# Side-chain swaps in a minibinder against a peptidase A2 domain-containing protein

The target was a peptidase A2 domain-containing protein from candidate phyla bacteria.

Target sequence: MKFAYKKIPIFPHSSYLGISVLRPIIPAIISYGGNSLKYDVLIDSGADFCILPAEIGEYLGIDIKSRTKQEFGGIQEQGKTRAVAYMHEVILNIGGYDYKTTVGFSYDIAKMGYGILGQKGFFNLFKIQFDYRKGEVELKEKPEVN

Starting binder sequence: NHRIRQRKAMLRQIAELQERASAYYIAVYRSYKAGEVSLDELEDAWEIYKDRMKYNSEYAEQFRRRLAELEAQ

Modelled complex:
């Protein structure tokens, strides 16, 4: 599967970066309990796990705080010293294919309009090739290990 | 009813994202008038603004459809 990078605005503009940056943000559908929602997600090799706004989980009918709590840093809202996510199993649709995986839902992340796909929960599903020069990201399902 | 409040809260968050996209374009336009960015950059900012507004509107429509269904019950 191939996806184009998205231009994401930055402001104030940077003398080096200009008015926007390219990020590997792709469309996804998140499903739980017969409910689904289209939502953009950033493929982030620097994230240890997948994180979505908890409000999305509430929309899907998830009892957010009923499952395992996991602390994280780096994408929390300004002024928070610790951020917490609650880990839930969902169906993640990428490129028309369904993947059962675990995602953290957090009240503590910045409201950027997209979620995070990290190492555990997403990068373990694919061999991921980033081609910044072409502005493309390719997802290849990992072959069975033998 | 908490489902109605939740959907209204999401619509407010999306309206804030739309406001940020508008503010972004206005700021780039002001920088263009000040000679700090090129015409090509201003044209790019317009396309970025349109893309963000389209995405935000489609995202919001998911909540609006559900809200209309809940209020009709």
């Amino acid at each position: 599967m191939k996806f184009a990078y998205k231009k994401i605005p930055i402001f104030p503009h940077s003398s080096y970066l200009g008015i926007s940056v390219l990020r590997p943000i792709i469309p996804a559908i998140i499903s739980y309990g017969g409910n689904s929602l289209k939502y953009d997600v950033l493929i982030d090799s620097g994230a240890d796990f997948c994180i979505l706004p908890a409000e999305i989980g509430e929309y899907l009918g998830i009892d957010i705080k009923s499952r395992t709590k996991q602390e994280f840093g780096g994408i929390q809202e300004q002024g928070k010293t610790r951020a917490v996510a609650y880990m839930h199993e969902v169906i993640l649709n990428i490129g028309g294919y369904d993947y059962k995986t675990t995602v953290g839902f957090s009240y503590d992340i910045a409201k950027m309009g997209y979620g995070i796909l990290g190492q555990k929960g997403f990068f373990n599903l694919f061999k991921i090739q980033f081609d910044y020069r072409k502005g493309e990201v390719e997802l290849k399902e990992k072959p069975e290990v033998n | 009813n908490h489902r109605i409040r939740q959907r209204k809260a999401m619509l407010r968050q999306i309206a804030e994202l739309q406001e940020r996209a508008s503010a972004y374009y206005i700021a780039v336009y002001r920088s263009y008038k000040a000679g700090e960015v090129s015409l090509d950059e201003l044209e790019d900012a317009w396309e970025i603004y349109k893309d963000r507004m389209k995405y935000n509107s489609e995202y919001a429509e998911q909540f609006r459809r559900r809200l209309a269904e809940l209020e009709a019950q």

Every structure and outcome described here came from computation, and none rests on a measurement.

Design 1. The swaps Q13N/Y59G were made in the starting binder, the first baseline, and predicted binding was much weaker. Binder Q13, on helix 1, had rested against target K111, and binder Y59, on helix 2, against the target strand residues L37 and Y39. The variant could not be placed reliably, so its contacts were unknown. Glycine removes the aromatic ring and tends to destabilize helices, making it a plausible cause, but this design did not separate the swaps. Neither was kept.

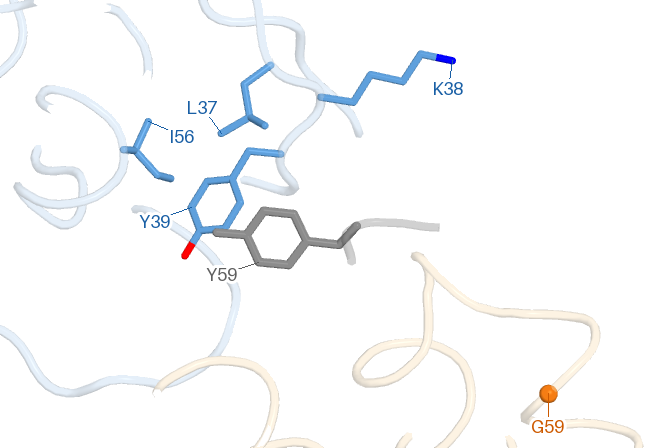
Y59G, laid onto the baseline pose near target L37, K38, Y39 and I56, with the old side chain gray, the new residue orange and target residues blue. In every panel, a dashed line is a polar contact in that particular model; the text goes by what most predictions agree on, which may be fewer bonds.

Design 2. With Y24W/E41Q, predicted affinity was higher. Binder Y24 had lain against target P9 and hydrogen-bonded to the backbone of I19. Tryptophan preserved these contacts, extended over target F11 and I19, and added a hydrogen bond to the backbone of I10. Its larger ring probably suited this nonpolar stretch of strand and loop. Binder position 41 only grazed the target before and after, so Y24W seemed the likelier contributor, although it was not tested alone. Both swaps entered the baseline.

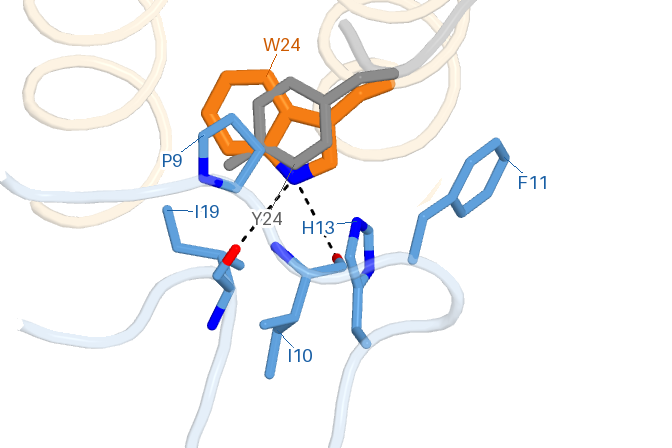
Y24W with target P9, I10, F11, H13 and I19.

Design 3. F63M was computed to be unfavorable. On helix 2, the phenylalanine had contacted target L37 and Y59, whereas methionine reached only target Y59. Nearby, binder Q62 lost its packing against target K38, although binder Y59 gained contact with target I56. A flexible, narrower side chain apparently spanned the space between the target's strand and helix less well than the ring. F63 stayed.

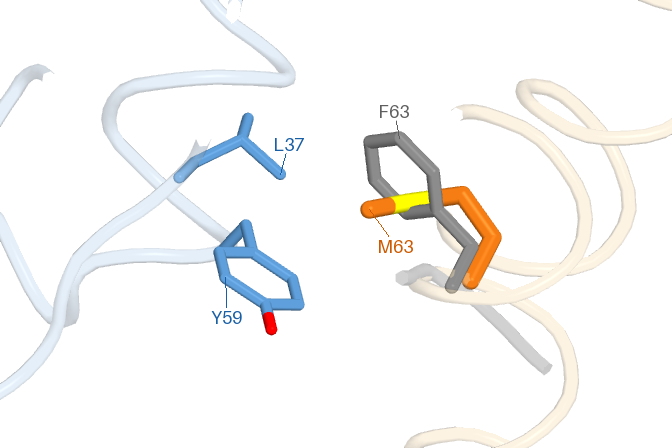
F63M with target L37 and Y59.

Design 4. W24V made predicted binding far weaker. The tryptophan had covered target P9, F11 and I19 and hydrogen-bonded to the loop backbone, and with valine the calculation found no dependable binding arrangement. Valine is hydrophobic but short, and its side chain cannot form hydrogen bonds, suggesting that nonpolar character alone was insufficient here. The baseline kept W24.

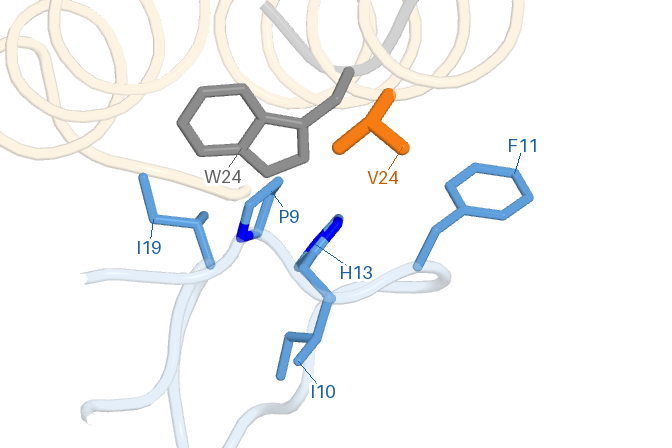
W24V with target P9, I10, F11, H13 and I19.

Design 5. Q13D/D44I was strongly disfavored by the calculation. In the baseline, binder Q13 lay against target K111, and binder D44 only brushed target K7. The variant's position on the target was too uncertain to assign contacts. Aspartate might have been expected to attract K111, but it is short and a poor helix former, while isoleucine removed a negative charge near K7. Either swap could have been responsible, and both were discarded.

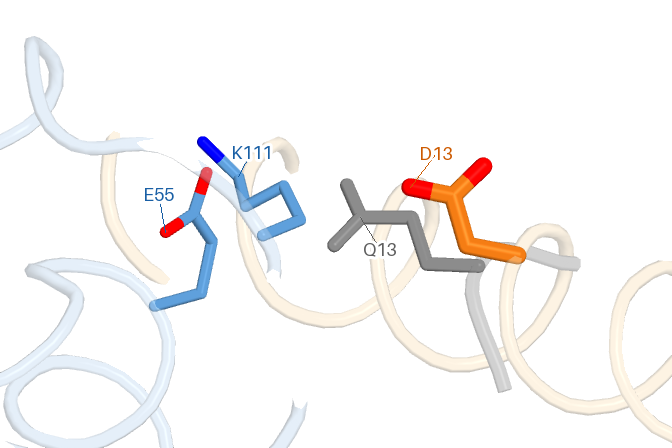
Q13D, laid onto the baseline pose, with target E55 and K111.

Design 6. For I48R, predicted affinity was much lower. The isoleucine had sat against target K7 and P9, and no trustworthy complex emerged once it was replaced. Arginine would bring a long, positively charged side chain into a nonpolar contact beside a lysine, so crowding and charge repulsion were both reasonable explanations. I48 was retained.

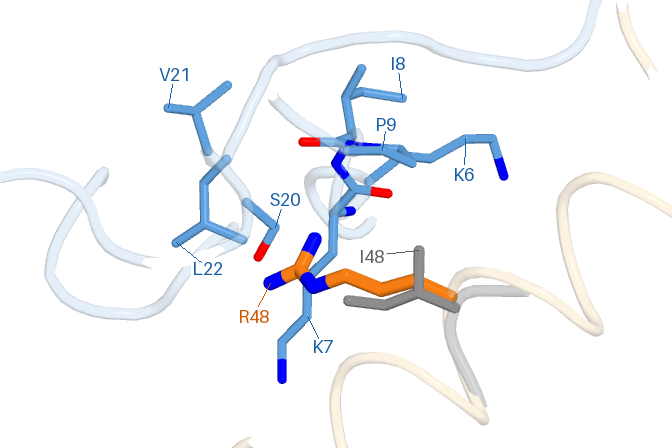
I48R, laid onto the baseline pose, with target K6, K7, I8, P9, S20, V21 and L22.

Design 7. Q6A left predicted binding about the same. Alanine still touched target E58 but could not make the glutamine's hydrogen bond to it. Elsewhere, binder L17 and Y59 gained contact with target G113 and L37, respectively, while binder Y55 lost its hydrogen bond to the G113 backbone and binder R66 left target Y59. The bond from Q6 was apparently dispensable, or else offset by these shifts. The baseline did not change.

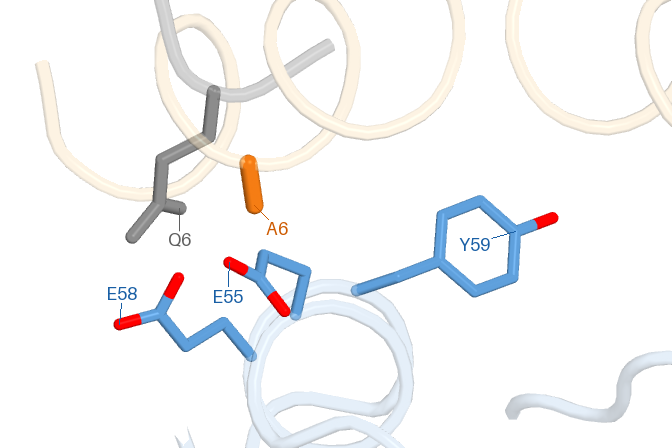
Q6A with target E55, E58 and Y59.

Design 8. L17Y was computed to be roughly neutral. Leucine had contacted target M112, whereas tyrosine lay against the flanking loop residues K111 and G113. Binder Y59 picked up target L37, but the hydrogen bonds from binder Q6 to target E58 and from binder Y55 to the target G113 backbone disappeared. The larger side chain seemed to exchange contacts without net benefit, and it was not adopted.

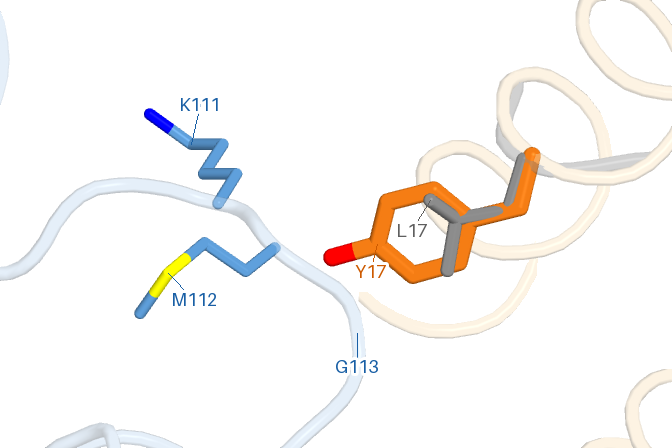
L17Y with target K111, M112 and G113.

Design 9. After S31D/R66K, predicted affinity was essentially unchanged. Binder S31 had scarcely reached target H13, while aspartate lay against it and formed a hydrogen bond. Lysine at binder position 66 preserved both the arginine's charge and its contact with target Y59. The added hydrogen bond may have brought little because polar groups must give up bonds to water in order to pair, though the swaps could also have offset each other. Neither was carried forward.

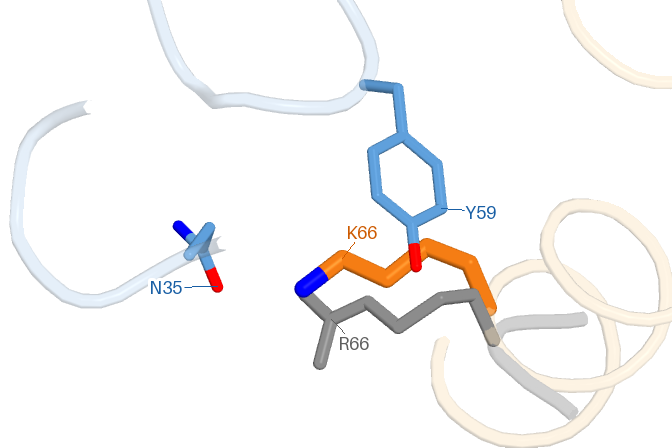
R66K with target N35 and Y59.

Design 10. The Q41Y variant was expected to be a much weaker binder. Glutamine had made only glancing contact with target I19, and tyrosine settled against that residue, while binder Y59 gained contact with target L37. These added contacts did not explain the result. Q41 remained in the baseline.

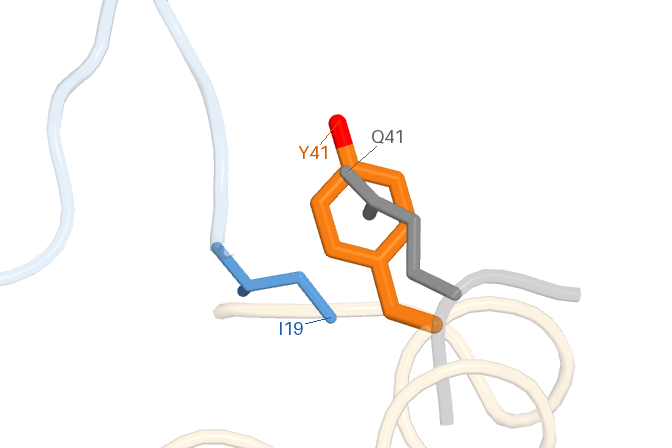
Q41Y with target I19.

Design 11. W24L/V28L was computed to be highly unfavorable. Leucine at binder position 24 touched only target F11, giving up P9, I19 and the backbone hydrogen bonds. Binder V28 had contacted target H13 and I19, but L28 found no consistent partner. Farther away, binder E16 gained a salt bridge to target K111, and binder Q6 lost its hydrogen bond to target E58. The outcome fitted a need for a large aromatic residue at position 24, although V28L may have contributed. Both swaps were dropped.

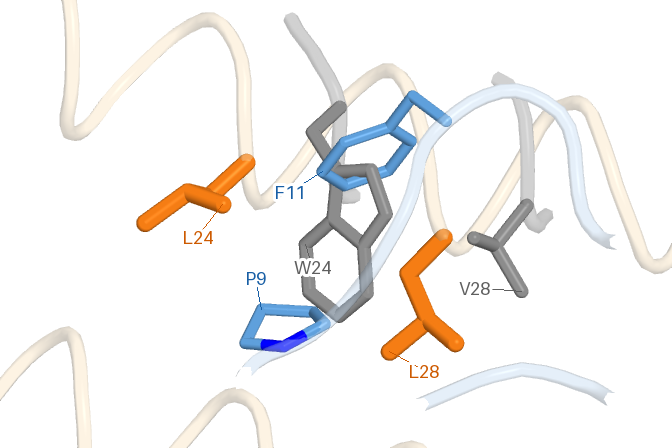
W24L/V28L, with the old binder laid onto the new pose, beside target P9 and F11.

Design 12. With R7V, predicted binding was much stronger. Arginine had leaned on target Y59, which valine hardly reached, and the new contacts appeared nearer the binder's N-terminus. Binder H2 hydrogen-bonded to target E58 as binder Q6 ceased to, and binder R3 lay against E58 and bonded to its backbone. Removing a long, charged neighbor may have let the start of helix 1 settle against the target helix. This design became the baseline.

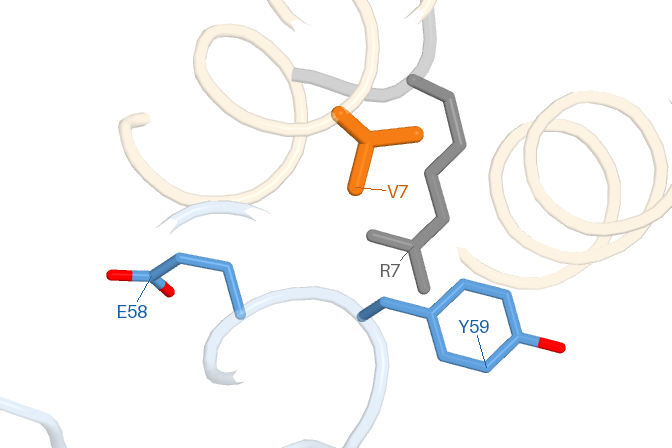
R7V with target E58 and Y59.

Design 13. D44Q/Q62D gave a far lower predicted affinity. In this baseline, binder D44 formed a salt bridge with target K7, whereas neutral glutamine only skimmed K7 and I19. Binder Q62 had contacted target L37, K38 and Y59 and hydrogen-bonded to the K38 backbone, but the shorter aspartate retained only L37. Binder H2 and R3 also lost contacts with target E58. Lost charge pairing and lost reach were both plausible causes, and their shares could not be separated. The baseline stood.

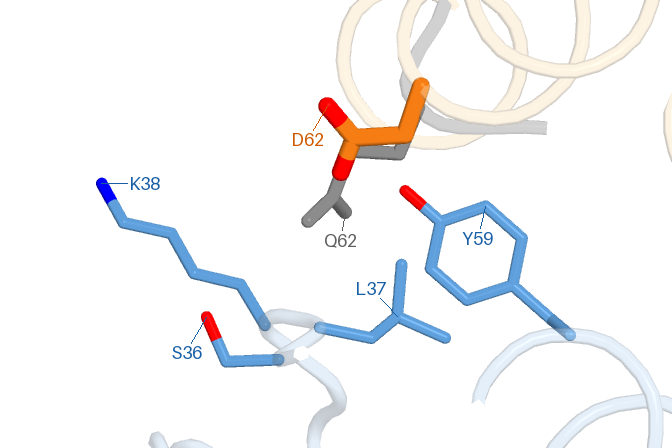
Q62D with target S36, L37, K38 and Y59.

Design 14. Q13N, made alone, was favored by the calculation. Glutamine had hydrogen-bonded to target E55 while resting against K111. Asparagine, shorter by a methylene group, stayed against K111 and bonded to its backbone instead, and binder M10 also gained contact with K111. The shorter amide probably matched the distance to this loop better. The swap joined the baseline, and its outcome pointed to Y59G as the likelier problem in design 1, although the surrounding sequence differed.

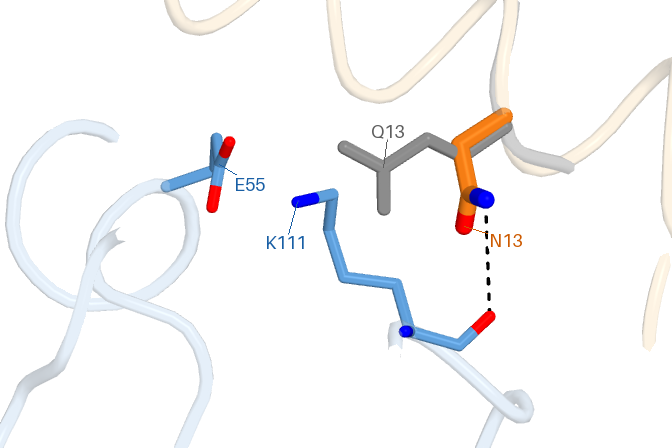
Q13N with target E55 and K111.

Design 15. For R3E/L17Y, predicted binding was far weaker. Binder R3 had formed a salt bridge with target E58, lain against E58 and G61, and hydrogen-bonded to the backbones of E58 and I62. Glutamate made no lasting contact, and binder Q6 and M10 lost packing as well. Binder Y17, meanwhile, contacted target K111 and M112 and bonded to their backbones. Since L17Y alone had been neutral on an earlier baseline, the charge reversal beside E58 was the more probable cause. Neither swap was kept.

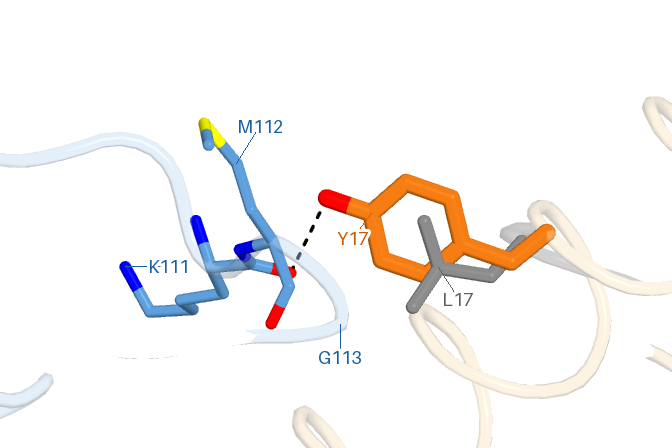
L17Y with target K111, M112 and G113.

Design 16. A23R made no appreciable difference to predicted affinity. Alanine and arginine alike only grazed target F11, and a hydrogen bond that binder S31 made to target H13 in this baseline was lost. Position 23 probably lay far enough toward the rim to accommodate a long, charged side chain without gaining from it. A23 was left in place.

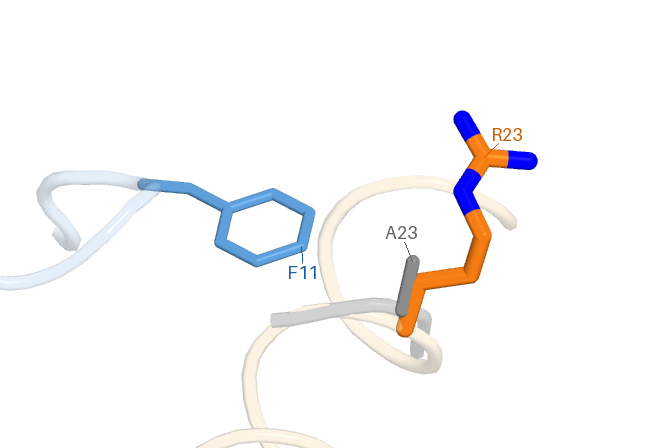
A23R with target F11.

Design 17. The F63W variant was expected to be a weaker binder. Phenylalanine had contacted target L37, E55, I56 and Y59, and tryptophan kept the helix residues but lost L37 on the strand. Binder R3 also lost its salt bridge to target E58 and its packing against E58 and G61. Methionine had likewise lost L37, suggesting that this site depended on shape more than on hydrophobic bulk. The swap was not adopted.

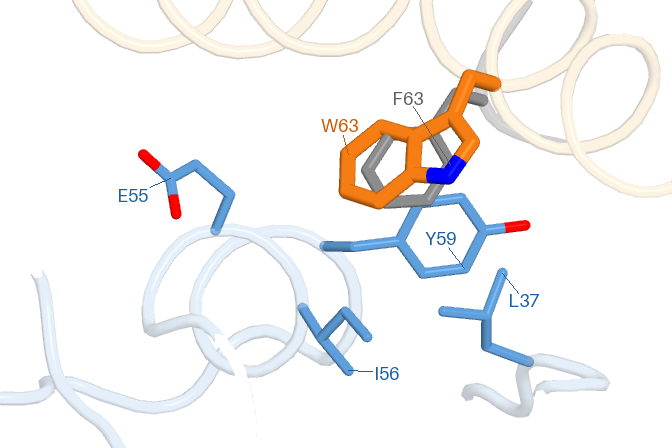
F63W with target L37, E55, I56 and Y59.

The best design overall was design 14, which carried R7V/Q13N/Y24W/E41Q. Its predicted binding was much stronger than that of the starting binder, and its interface was modelled with confidence.

Final binder sequence: NHRIRQVKAMLRNIAELQERASAWYIAVYRSYKAGEVSLDQLEDAWEIYKDRMKYNSEYAEQFRRRLAELEAQ

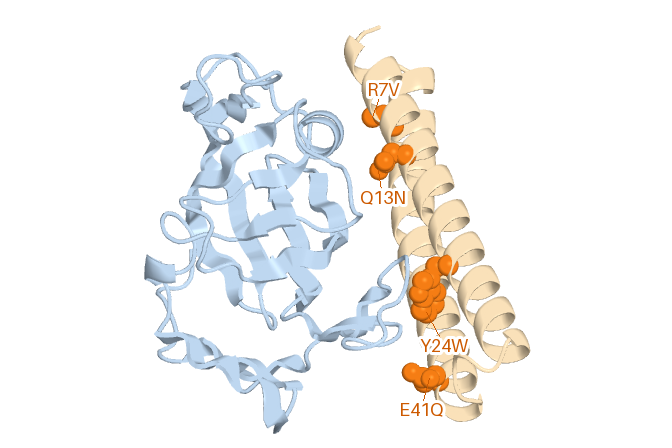
The whole final complex, with the target pale blue, the binder pale orange and the side chains that differ from the start as orange spheres.

On helix 1, the predictions favored a large aromatic residue at binder position 24, where tryptophan covered target P9, F11 and I19 and hydrogen-bonded to the loop backbone. They also favored a short, neutral amide at position 13 for the backbone of target K111. Near the N-terminus, the preferred combination was arginine at position 3, paired with target E58, and a compact valine at position 7.

On helix 2, the predictions favored nonpolar isoleucine at position 48 against target K7 and P9, and phenylalanine at position 63 between target L37 and the neighboring helix. Paired swaps gave less direct support for keeping binder D44 opposite target K7, binder Y59 against target Y39, and binder Q62 within reach of the target K38 backbone.

The calculations argued against smaller aliphatic residues at binder position 24, arginine at 48, tyrosine at 41, and methionine or tryptophan at 63. Glycine at 59, leucine at 28 and acidic residues at 3, 13 or 62 were also suspect, though each appeared only alongside another swap. The swaps tried at positions 6, 17, 23, 31 and 66 could be tolerated but offered no predicted gain, even where they added a contact.